# Refining a minibinder against DinB

The starting design was a helical minibinder of 88 residues, modelled against the damage-inducible protein DinB from Alicyclobacillus.

Target sequence: MERSTYDWVRQSRSVLLDFCAELKPEDLTRQLGGFGWSSVRNTLIHMAECYSAWLGSFLLDRTKNPFMTNDELGLIDLDGVRRQFEVVDDLVNDFFNEFGSGMTQPITRTIPWRESEVLTASPRQLFMHSITHEFHHKGQVVSMMRQMGYVPPDTDLLRTN

Starting design: SEEFDEMAEMAKQAVKEMYEESPPEAQEYMIKMYEAVENEDLDELAELLDEFEEEFGEDILEIFGENGMIYESQIQVMKTLVFFMMNQ

The predicted pose of the binder on its target:
């Protein structure tokens, strides 16, 4: 797994975030049924928080609480979402610097934000998990946009590269 | 490679999740996608993903209801995995 893999992920994310800027502001935060009563904004932050949790908290040990509170989340607009993904970009850079020579070496530790739960995983497994999690939720964001009557662009990696 | 094999297992899991929630007309695609992953036929898998979206994509929520959100999510995971596997 190379740094260029993340560049492809960022390109797809950029297309999605640029389209989010074209939504009506009220649609960015609109609560939608069938998605755990979540919104496009909440889902985008959840996508970023998976990286913060597995890369920032589990691997880099920078916090025990990688998640925003509901009050903090309520203050986030699209600029806030973009800034959160800039933090993620820095975490991914630090992840490659720290673990690039040991990507397959399993790490066993307690998950910092879960009581008494132990996980064994390699840095590569956690990075791939974070990427597939992002694309899983990108699909949900696309579904939310269609539900609100938008026609989102093709953000598929096969089509953007 | 080990990375390729890991991505192939993730792809098969995504197909299995879609299959379990599919009506019969979509299940035929899931069977073919699973077989394409097993055979490491990435061109066939990409073609099947395109065909599935062409047939169901604009109407996925109308055809599958809330299960349509599962299909869009897993289709995105599949396309991501296909892209990474092709660029090994």
């Amino acid at each position: 797994m190379e740094r260029s893999t993340y560049d492809w992920v960022r390109q797809s994310r950029s297309v999605l975030l640029d389209f989010c800027a074209e939504l009506k502001p009220e649609d960015l935060t609109r609560q939608l049924g069938g998605f755990g009563w979540s919104s496009v904004r909440n889902t985008l932050i959840h996508m970023a928080e998976c990286y913060s949790a597995w890369l920032g908290s589990f691997l880099l040990d920078r916090t025990k609480n990688p998640f925003m509170t509901n009050d903090e989340l309520g203050l986030i607009d699209l600029d806030g979402v973009r800034r959160q993904f800039e933090v993620v970009d820095d975490l991914v850079n630090d992840f490659f610097n720290e673990f690039g020579s040991g990507m397959t070496q399993p790490i066993t530790r307690t998950i910092p934000w879960r009581e008494s739960e132990v996980l064994t995983a390699s840095p590569r497994q956690l990075f791939m998990h974070s990427i597939t999690h992002e694309f899983h939720h990108k699909g949900q964001v696309v579904s939310m946009m269609r539900q609100m009557g938008y026609v989102p662009p093709d953000t598929d990696l096969l089509r953007t590269n | 490679s080990e990375e390729f094999d890991e991505m192939a297992e993730m792809a098969k899991q995504a197909v299995k999740e879609m299959y379990e929630e599919s009506p019969p007309e979509a299940q035929e695609y899931m069977i073919k996608m699973y077989e394409a992953v097993e055979n490491e036929d990435l061109d066939e898998l990409a073609e099947l993903l395109d065909e599935f979206e062409e047939e169901f994509g604009e109407d996925i929520l109308e055809i599958f209801g809330e299960n349509g959100m599962i299909y869009e999510s897993q289709i995105q995971v599949m396309k991501t995995l296909v892209f990474f596997m092709m660029n090994q």

All structures and binding outcomes here were computed, and none was measured.

The binder's fifth helix supplied most of the interface. Its Phe83 and Phe84 lay against a hydrophobic patch around target Trp8 and Leu157, while its Glu72 and Lys79 formed salt bridges with target Arg146 and Asp156, respectively. The first helix brought glutamates to target Arg124 and methionines to target Met128.

## Design 1

The binder received methionine in place of Glu66, a loop residue without lasting target contact, and arginine in place of Lys79, the partner of target Asp156. Probably, these substitutions left it binding less tightly, as modelled. No reliable pose emerged to explain why, and the starting design remained the running best.

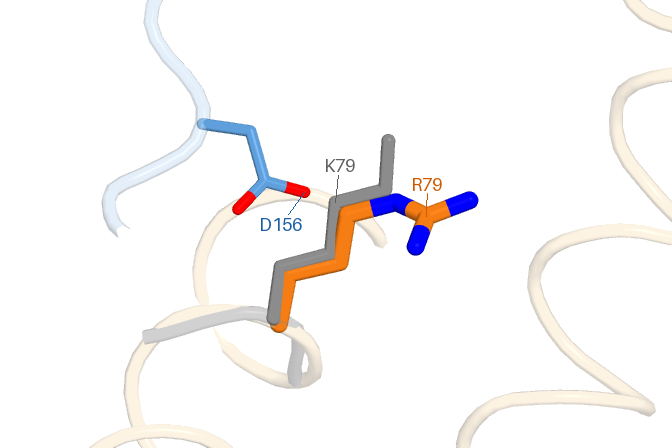
Arginine in place of binder Lys79 near target Asp156, with the old side chain gray, the new one orange and the target blue. These views use one predicted model apiece and draw its polar contacts as dashes; the text goes by what most predictions agree on, which may be fewer bonds.

## Design 2

Aspartate went in place of Glu72, which had hydrogen-bonded to target Ser143 and paired with target Arg146, and leucine in place of Lys79. With both, the prediction was that the binder might well bind less avidly. Its placement was uncertain, but shortening one charged side chain and removing another could have disturbed both salt bridges.

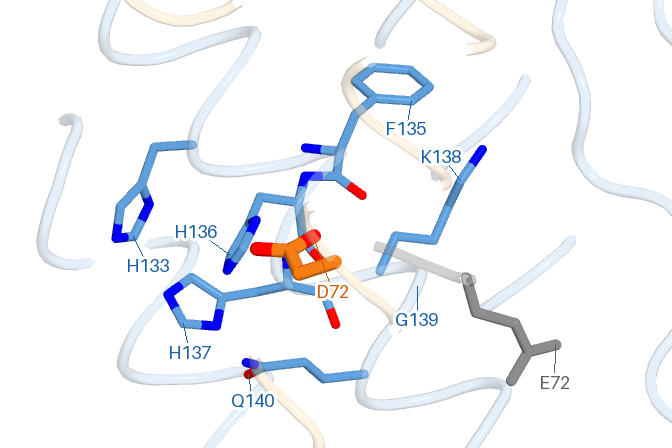
Aspartate in place of binder Glu72, overlaid on the earlier pose, with target Phe135, His136, Lys138 and Gly139.

## Design 3

This design had methionine in place of Glu3, which had touched target Met1 and Arg124, and isoleucine in place of Thr80, which had rested on target Phe135. For predicted binding, the pair was detrimental. Without a dependable pose, a lost hydrogen bond at position 3 and crowding at position 80 were only possibilities.

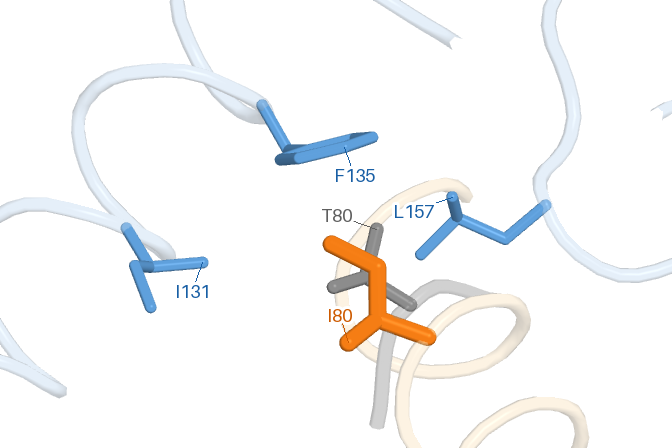
Isoleucine in place of binder Thr80, overlaid on the earlier pose, with target Ile131, Phe135 and Leu157.

## Design 4

Aspartate in place of Glu2 and glutamine in place of Glu72 altered the partners of target Arg124 and Arg146, respectively. As far as computed binding went, this was detrimental. The binder found no convincing position, though a shorter acid and a neutral amide may have engaged those arginines less well.

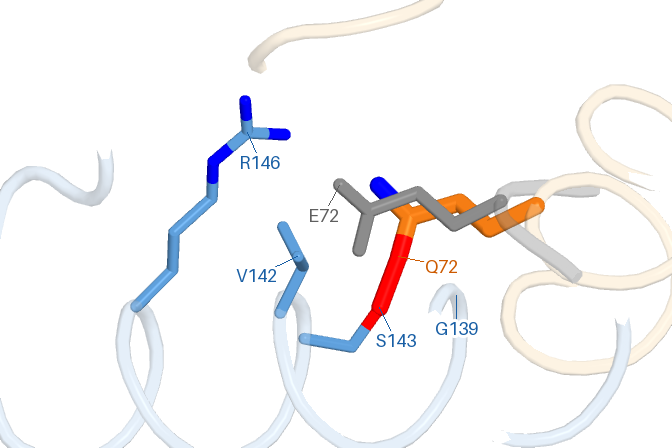
Glutamine in place of binder Glu72, with target Gly139, Val142, Ser143 and Arg146.

## Design 5

Arginine went in place of Glu2, beside target Arg124, and tryptophan in place of Phe83, which had nestled among target Trp8, Leu157, Leu158 and Asn161. In the predictions, this appeared to compromise binding. The pose was unresolved, leaving charge repulsion and an oversized ring as plausible causes.

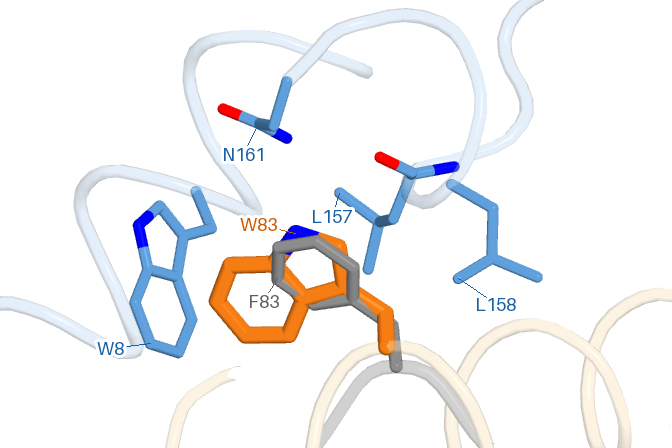
Tryptophan in place of binder Phe83, overlaid on the earlier pose, with target Trp8, Leu157, Leu158 and Asn161.

## Design 6

The starting design next received tyrosine in place of Glu72, the partner of target Ser143 and Arg146, and serine in place of Gln76, which had hydrogen-bonded to target Lys138. The modelled binder probably held the target more tightly, and it became the running best.

Binder Tyr72 lay along target Gly139, Val142, Ser143 and Arg146, hydrogen-bonding to the arginine. Binder Ser76 hydrogen-bonded to the backbone of target Phe135, while binder Leu61 lost contact with target Gln147. A glycine leaves room on a helix surface, which may have suited the broad ring, but neither substitution was tested alone.

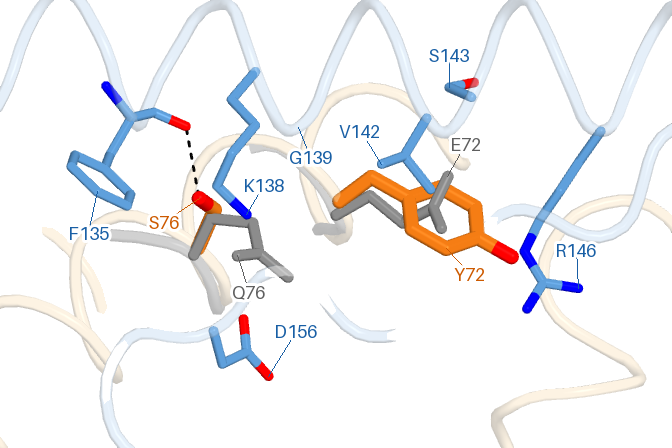
Tyrosine in place of binder Glu72 and serine in place of Gln76, with target Phe135, Lys138, Gly139, Val142, Ser143 and Arg146.

## Design 7

Phenylalanine went in place of Val77, which had leaned on target His136, and asparagine in place of Leu81, which had grazed target Met128 and Thr132. With these, the binder was expected to bind far less avidly than the running best. No trustworthy pose resulted. Extra bulk may have crowded the interface, and asparagine generally suits helices less well than leucine.

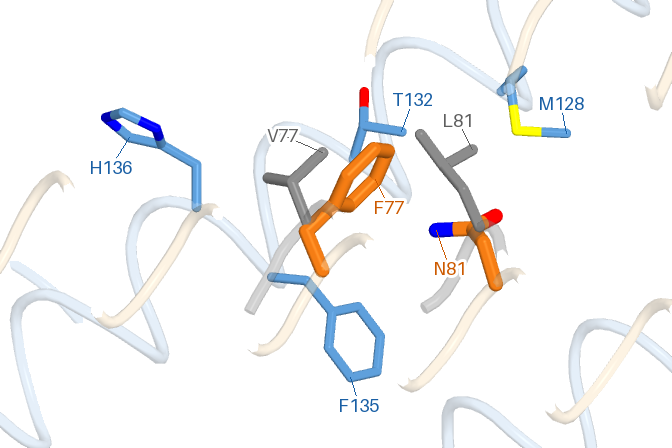
Phenylalanine in place of binder Val77 and asparagine in place of Leu81, overlaid on the earlier pose, with target Met128, Thr132, Phe135 and His136.

## Design 8

Alanine went in place of Gly68, which had no consistent target contact, and glutamine in place of Asn87, which had touched target Trp8. For predicted binding, the pair was highly beneficial, and both were carried forward.

Binder Ala68 only brushed target Ser143, and binder Gln87 still met target Trp8. Elsewhere, binder Lys79 and Val82 gained contact with target Leu158, and binder Asp50 with target Thr160, while binder Glu3 and Thr80 lost packing against target Met1 and Leu157, respectively. Alanine and glutamine both favor helices more than the residues they replaced, so a steadier fifth helix was a reasonable inference.

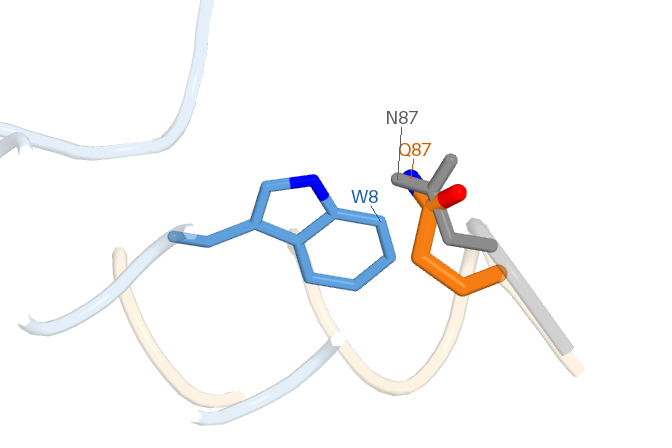
Glutamine in place of binder Asn87, with target Trp8.

## Design 9

Leucine went in place of Met10, which had lain against target Met128, and arginine in place of Lys79, which had touched target Asp156 and Leu158. Probably, by the calculation, this left the binder holding far less tightly than the running best.

Binder Leu10 made no lasting contact. Binder Arg79 kept the salt bridge, but both it and binder Val82 lost target Leu158. Preserving charge and hydrophobic character apparently did not preserve fit.

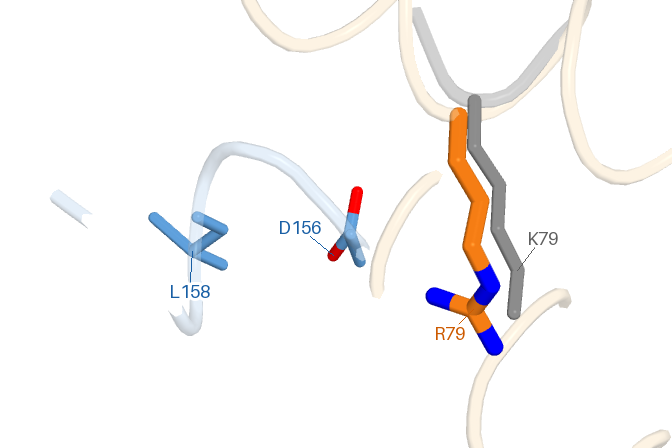
Arginine in place of binder Lys79, with target Asp156 and Leu158.

## Design 10

Lysine went in place of Glu47, in the third helix, and aspartate in place of Glu58, in a loop. Neither glutamate had steadily touched the target. With these substitutions, the modelled binder might well have bound more avidly, and it became the running best.

The new residues also stayed off the interface, although binder Glu3 regained packing with target Met1 and binder Leu81 settled against target Thr132. The contacts did not explain how these distant substitutions helped.

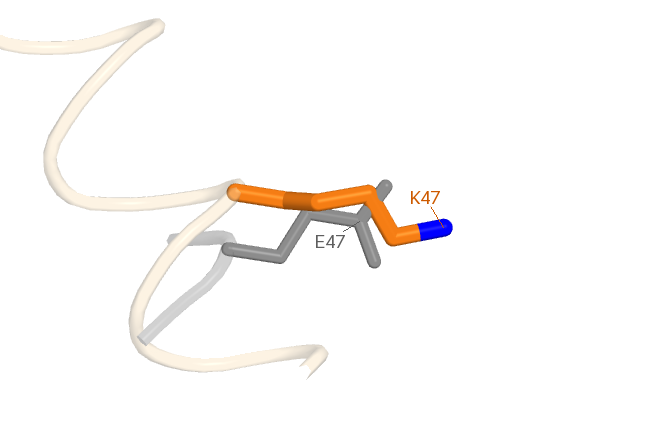
Lysine in place of binder Glu47, with no target residue near enough to draw.

## Design 11

This design had tyrosine in place of Phe64, which lacked a regular target partner, and alanine in place of Ser73, which had met target His136. For computed binding, the pair was strongly detrimental. No reliable pose showed whether the cause lay at the interface or within the binder's own fold.

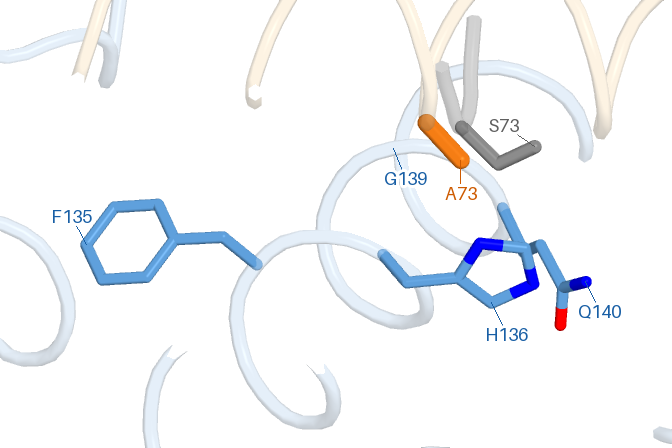
Alanine in place of binder Ser73, overlaid on the earlier pose, with target Phe135, His136, Gly139 and Gln140.

## Design 12

Serine went in place of Gln74, which had skimmed target His136, and valine in place of Ser76, which had hydrogen-bonded to the backbone of target Phe135. As far as predicted binding went, this was very detrimental. The pose was uncertain, but valine's branched side chain lacks a hydroxyl and presumably forfeited that bond.

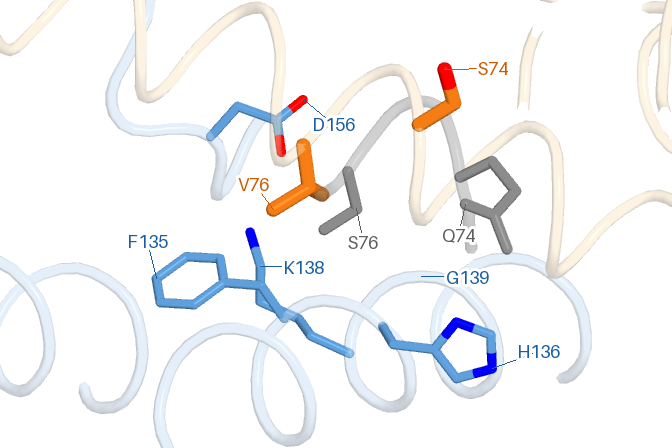
Valine in place of binder Ser76 and serine in place of Gln74, overlaid on the earlier pose, with target Phe135, His136, Lys138, Gly139 and Asp156.

## Design 13

Asparagine went in place of Ser76, beside target Phe135, and leucine in place of Phe83, which had contacted target Trp8, Leu157 and Leu158. In the modelling, this appeared to compromise binding severely. No firm pose emerged, though asparagine may have fitted serine's site poorly, and leucine offered no aromatic face.

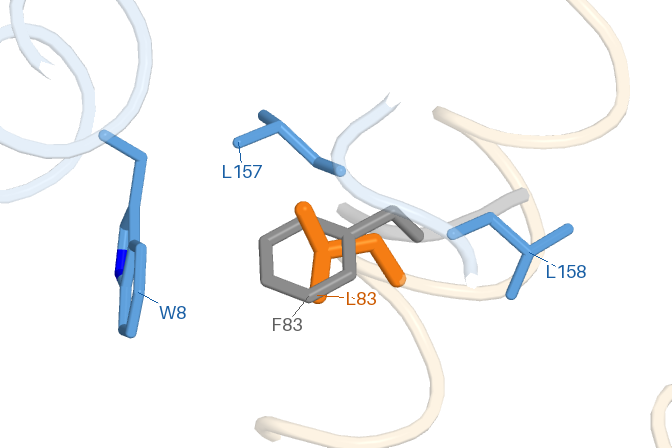
Leucine in place of binder Phe83, overlaid on the earlier pose, with target Trp8, Leu157 and Leu158.

## Design 14

The same two sites received methionine in place of Ser76 and isoleucine in place of Phe83. Probably, the binder was left holding far less tightly, according to the prediction. Its position was again unresolved. Methionine may have added bulk while sacrificing the hydrogen bond, and isoleucine may have covered less of the hydrophobic patch.

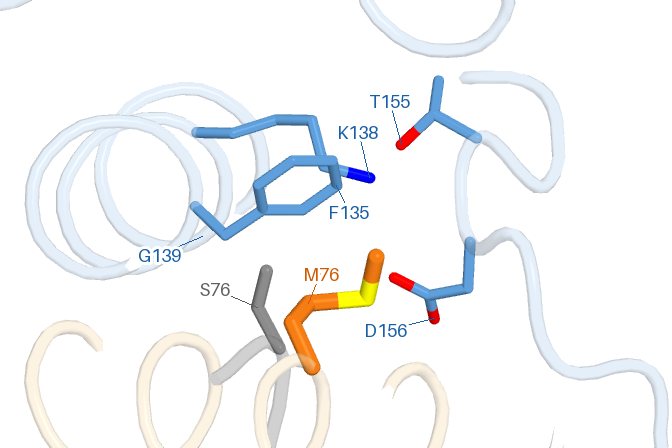
Methionine in place of binder Ser76, overlaid on the earlier pose, with target Phe135, Lys138, Gly139, Thr155 and Asp156.

## Design 15

Aspartate went in place of Glu6, a salt-bridge partner of target Arg124, and valine in place of Phe83, on the hydrophobic patch. With both, the binder was predicted to bind far less avidly.

Binder Asp6 lost the salt bridge, although binder Glu3 formed one with the same arginine. Binder Val83 retained target Leu157 and Leu158 but missed target Trp8. Both replacements seemed too short to preserve the original contacts.

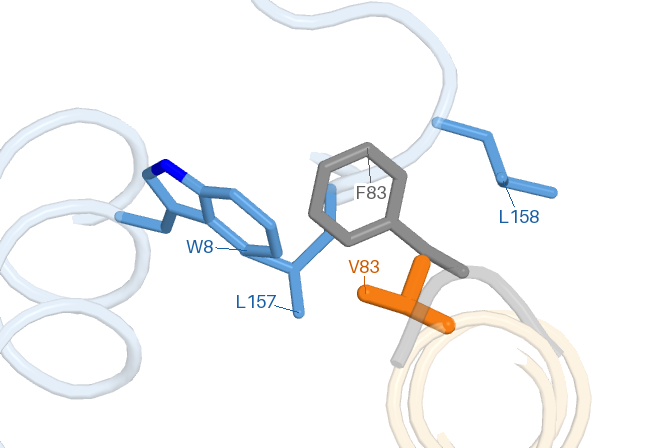
Valine in place of binder Phe83, with target Trp8, Leu157 and Leu158.

## Design 16

Leucine went in place of Glu2, another partner of target Arg124, and tyrosine in place of Phe83, beside target Trp8, Leu157 and Leu158. As far as modelled binding went, the pair was strongly detrimental.

Binder Leu2 scarcely reached the arginine, whereas binder Tyr83 kept the same neighbors. The lost salt bridge was a plausible cause, but so was a polar hydroxyl in a hydrophobic patch.

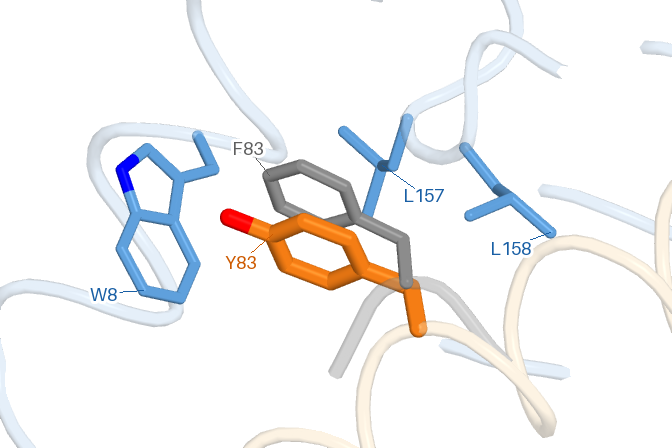
Tyrosine in place of binder Phe83, with target Trp8, Leu157 and Leu158.

## What the predictions favored

Design 10 was the best overall, with a confidently modelled interface and far better predicted binding than the start. It carried Lys47, Asp58, Ala68, Tyr72, Ser76 and Gln87.

Final design: SEEFDEMAEMAKQAVKEMYEESPPEAQEYMIKMYEAVENEDLDELAKLLDEFEEEFGDDILEIFGENAMIYYSQISVMKTLVFFMMQQ

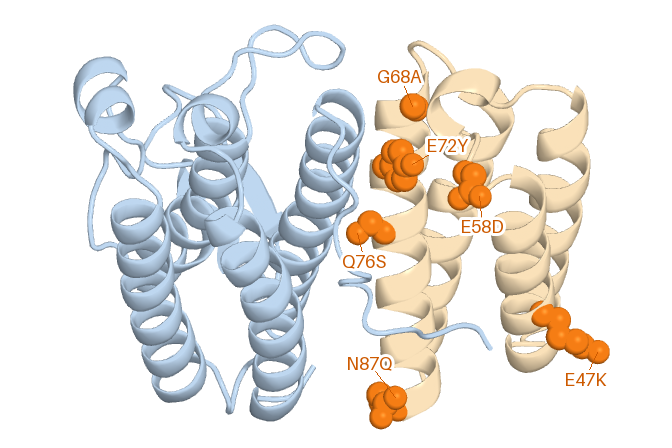
The final complex, with the target pale blue, the binder pale orange and side chains that differ from the start as orange spheres.

Because substitutions came in pairs, preferences at single positions remained inferences. Along the binder's fifth helix, the predictions favored tyrosine at 72 over target Gly139 to Arg146, a small hydrogen-bonding serine at 76 against target Phe135, and lysine at 79 reaching target Asp156 and Leu158. Phenylalanines at 83 and 84 covered the hydrophobic patch, and helix-friendly residues suited 68 and 87. On the first helix, the favored arrangement kept glutamates at 2, 3 and 6 around target Arg124 and methionines at 7 and 10 against target Met128.

The predictions disfavored designs that shortened or removed those glutamates, replaced binder Met10, Ser73, Ser76 or Lys79, or enlarged binder Val77 or Thr80. Every design that replaced binder Phe83 also fared worse, whether the new side chain was larger, smaller or more polar.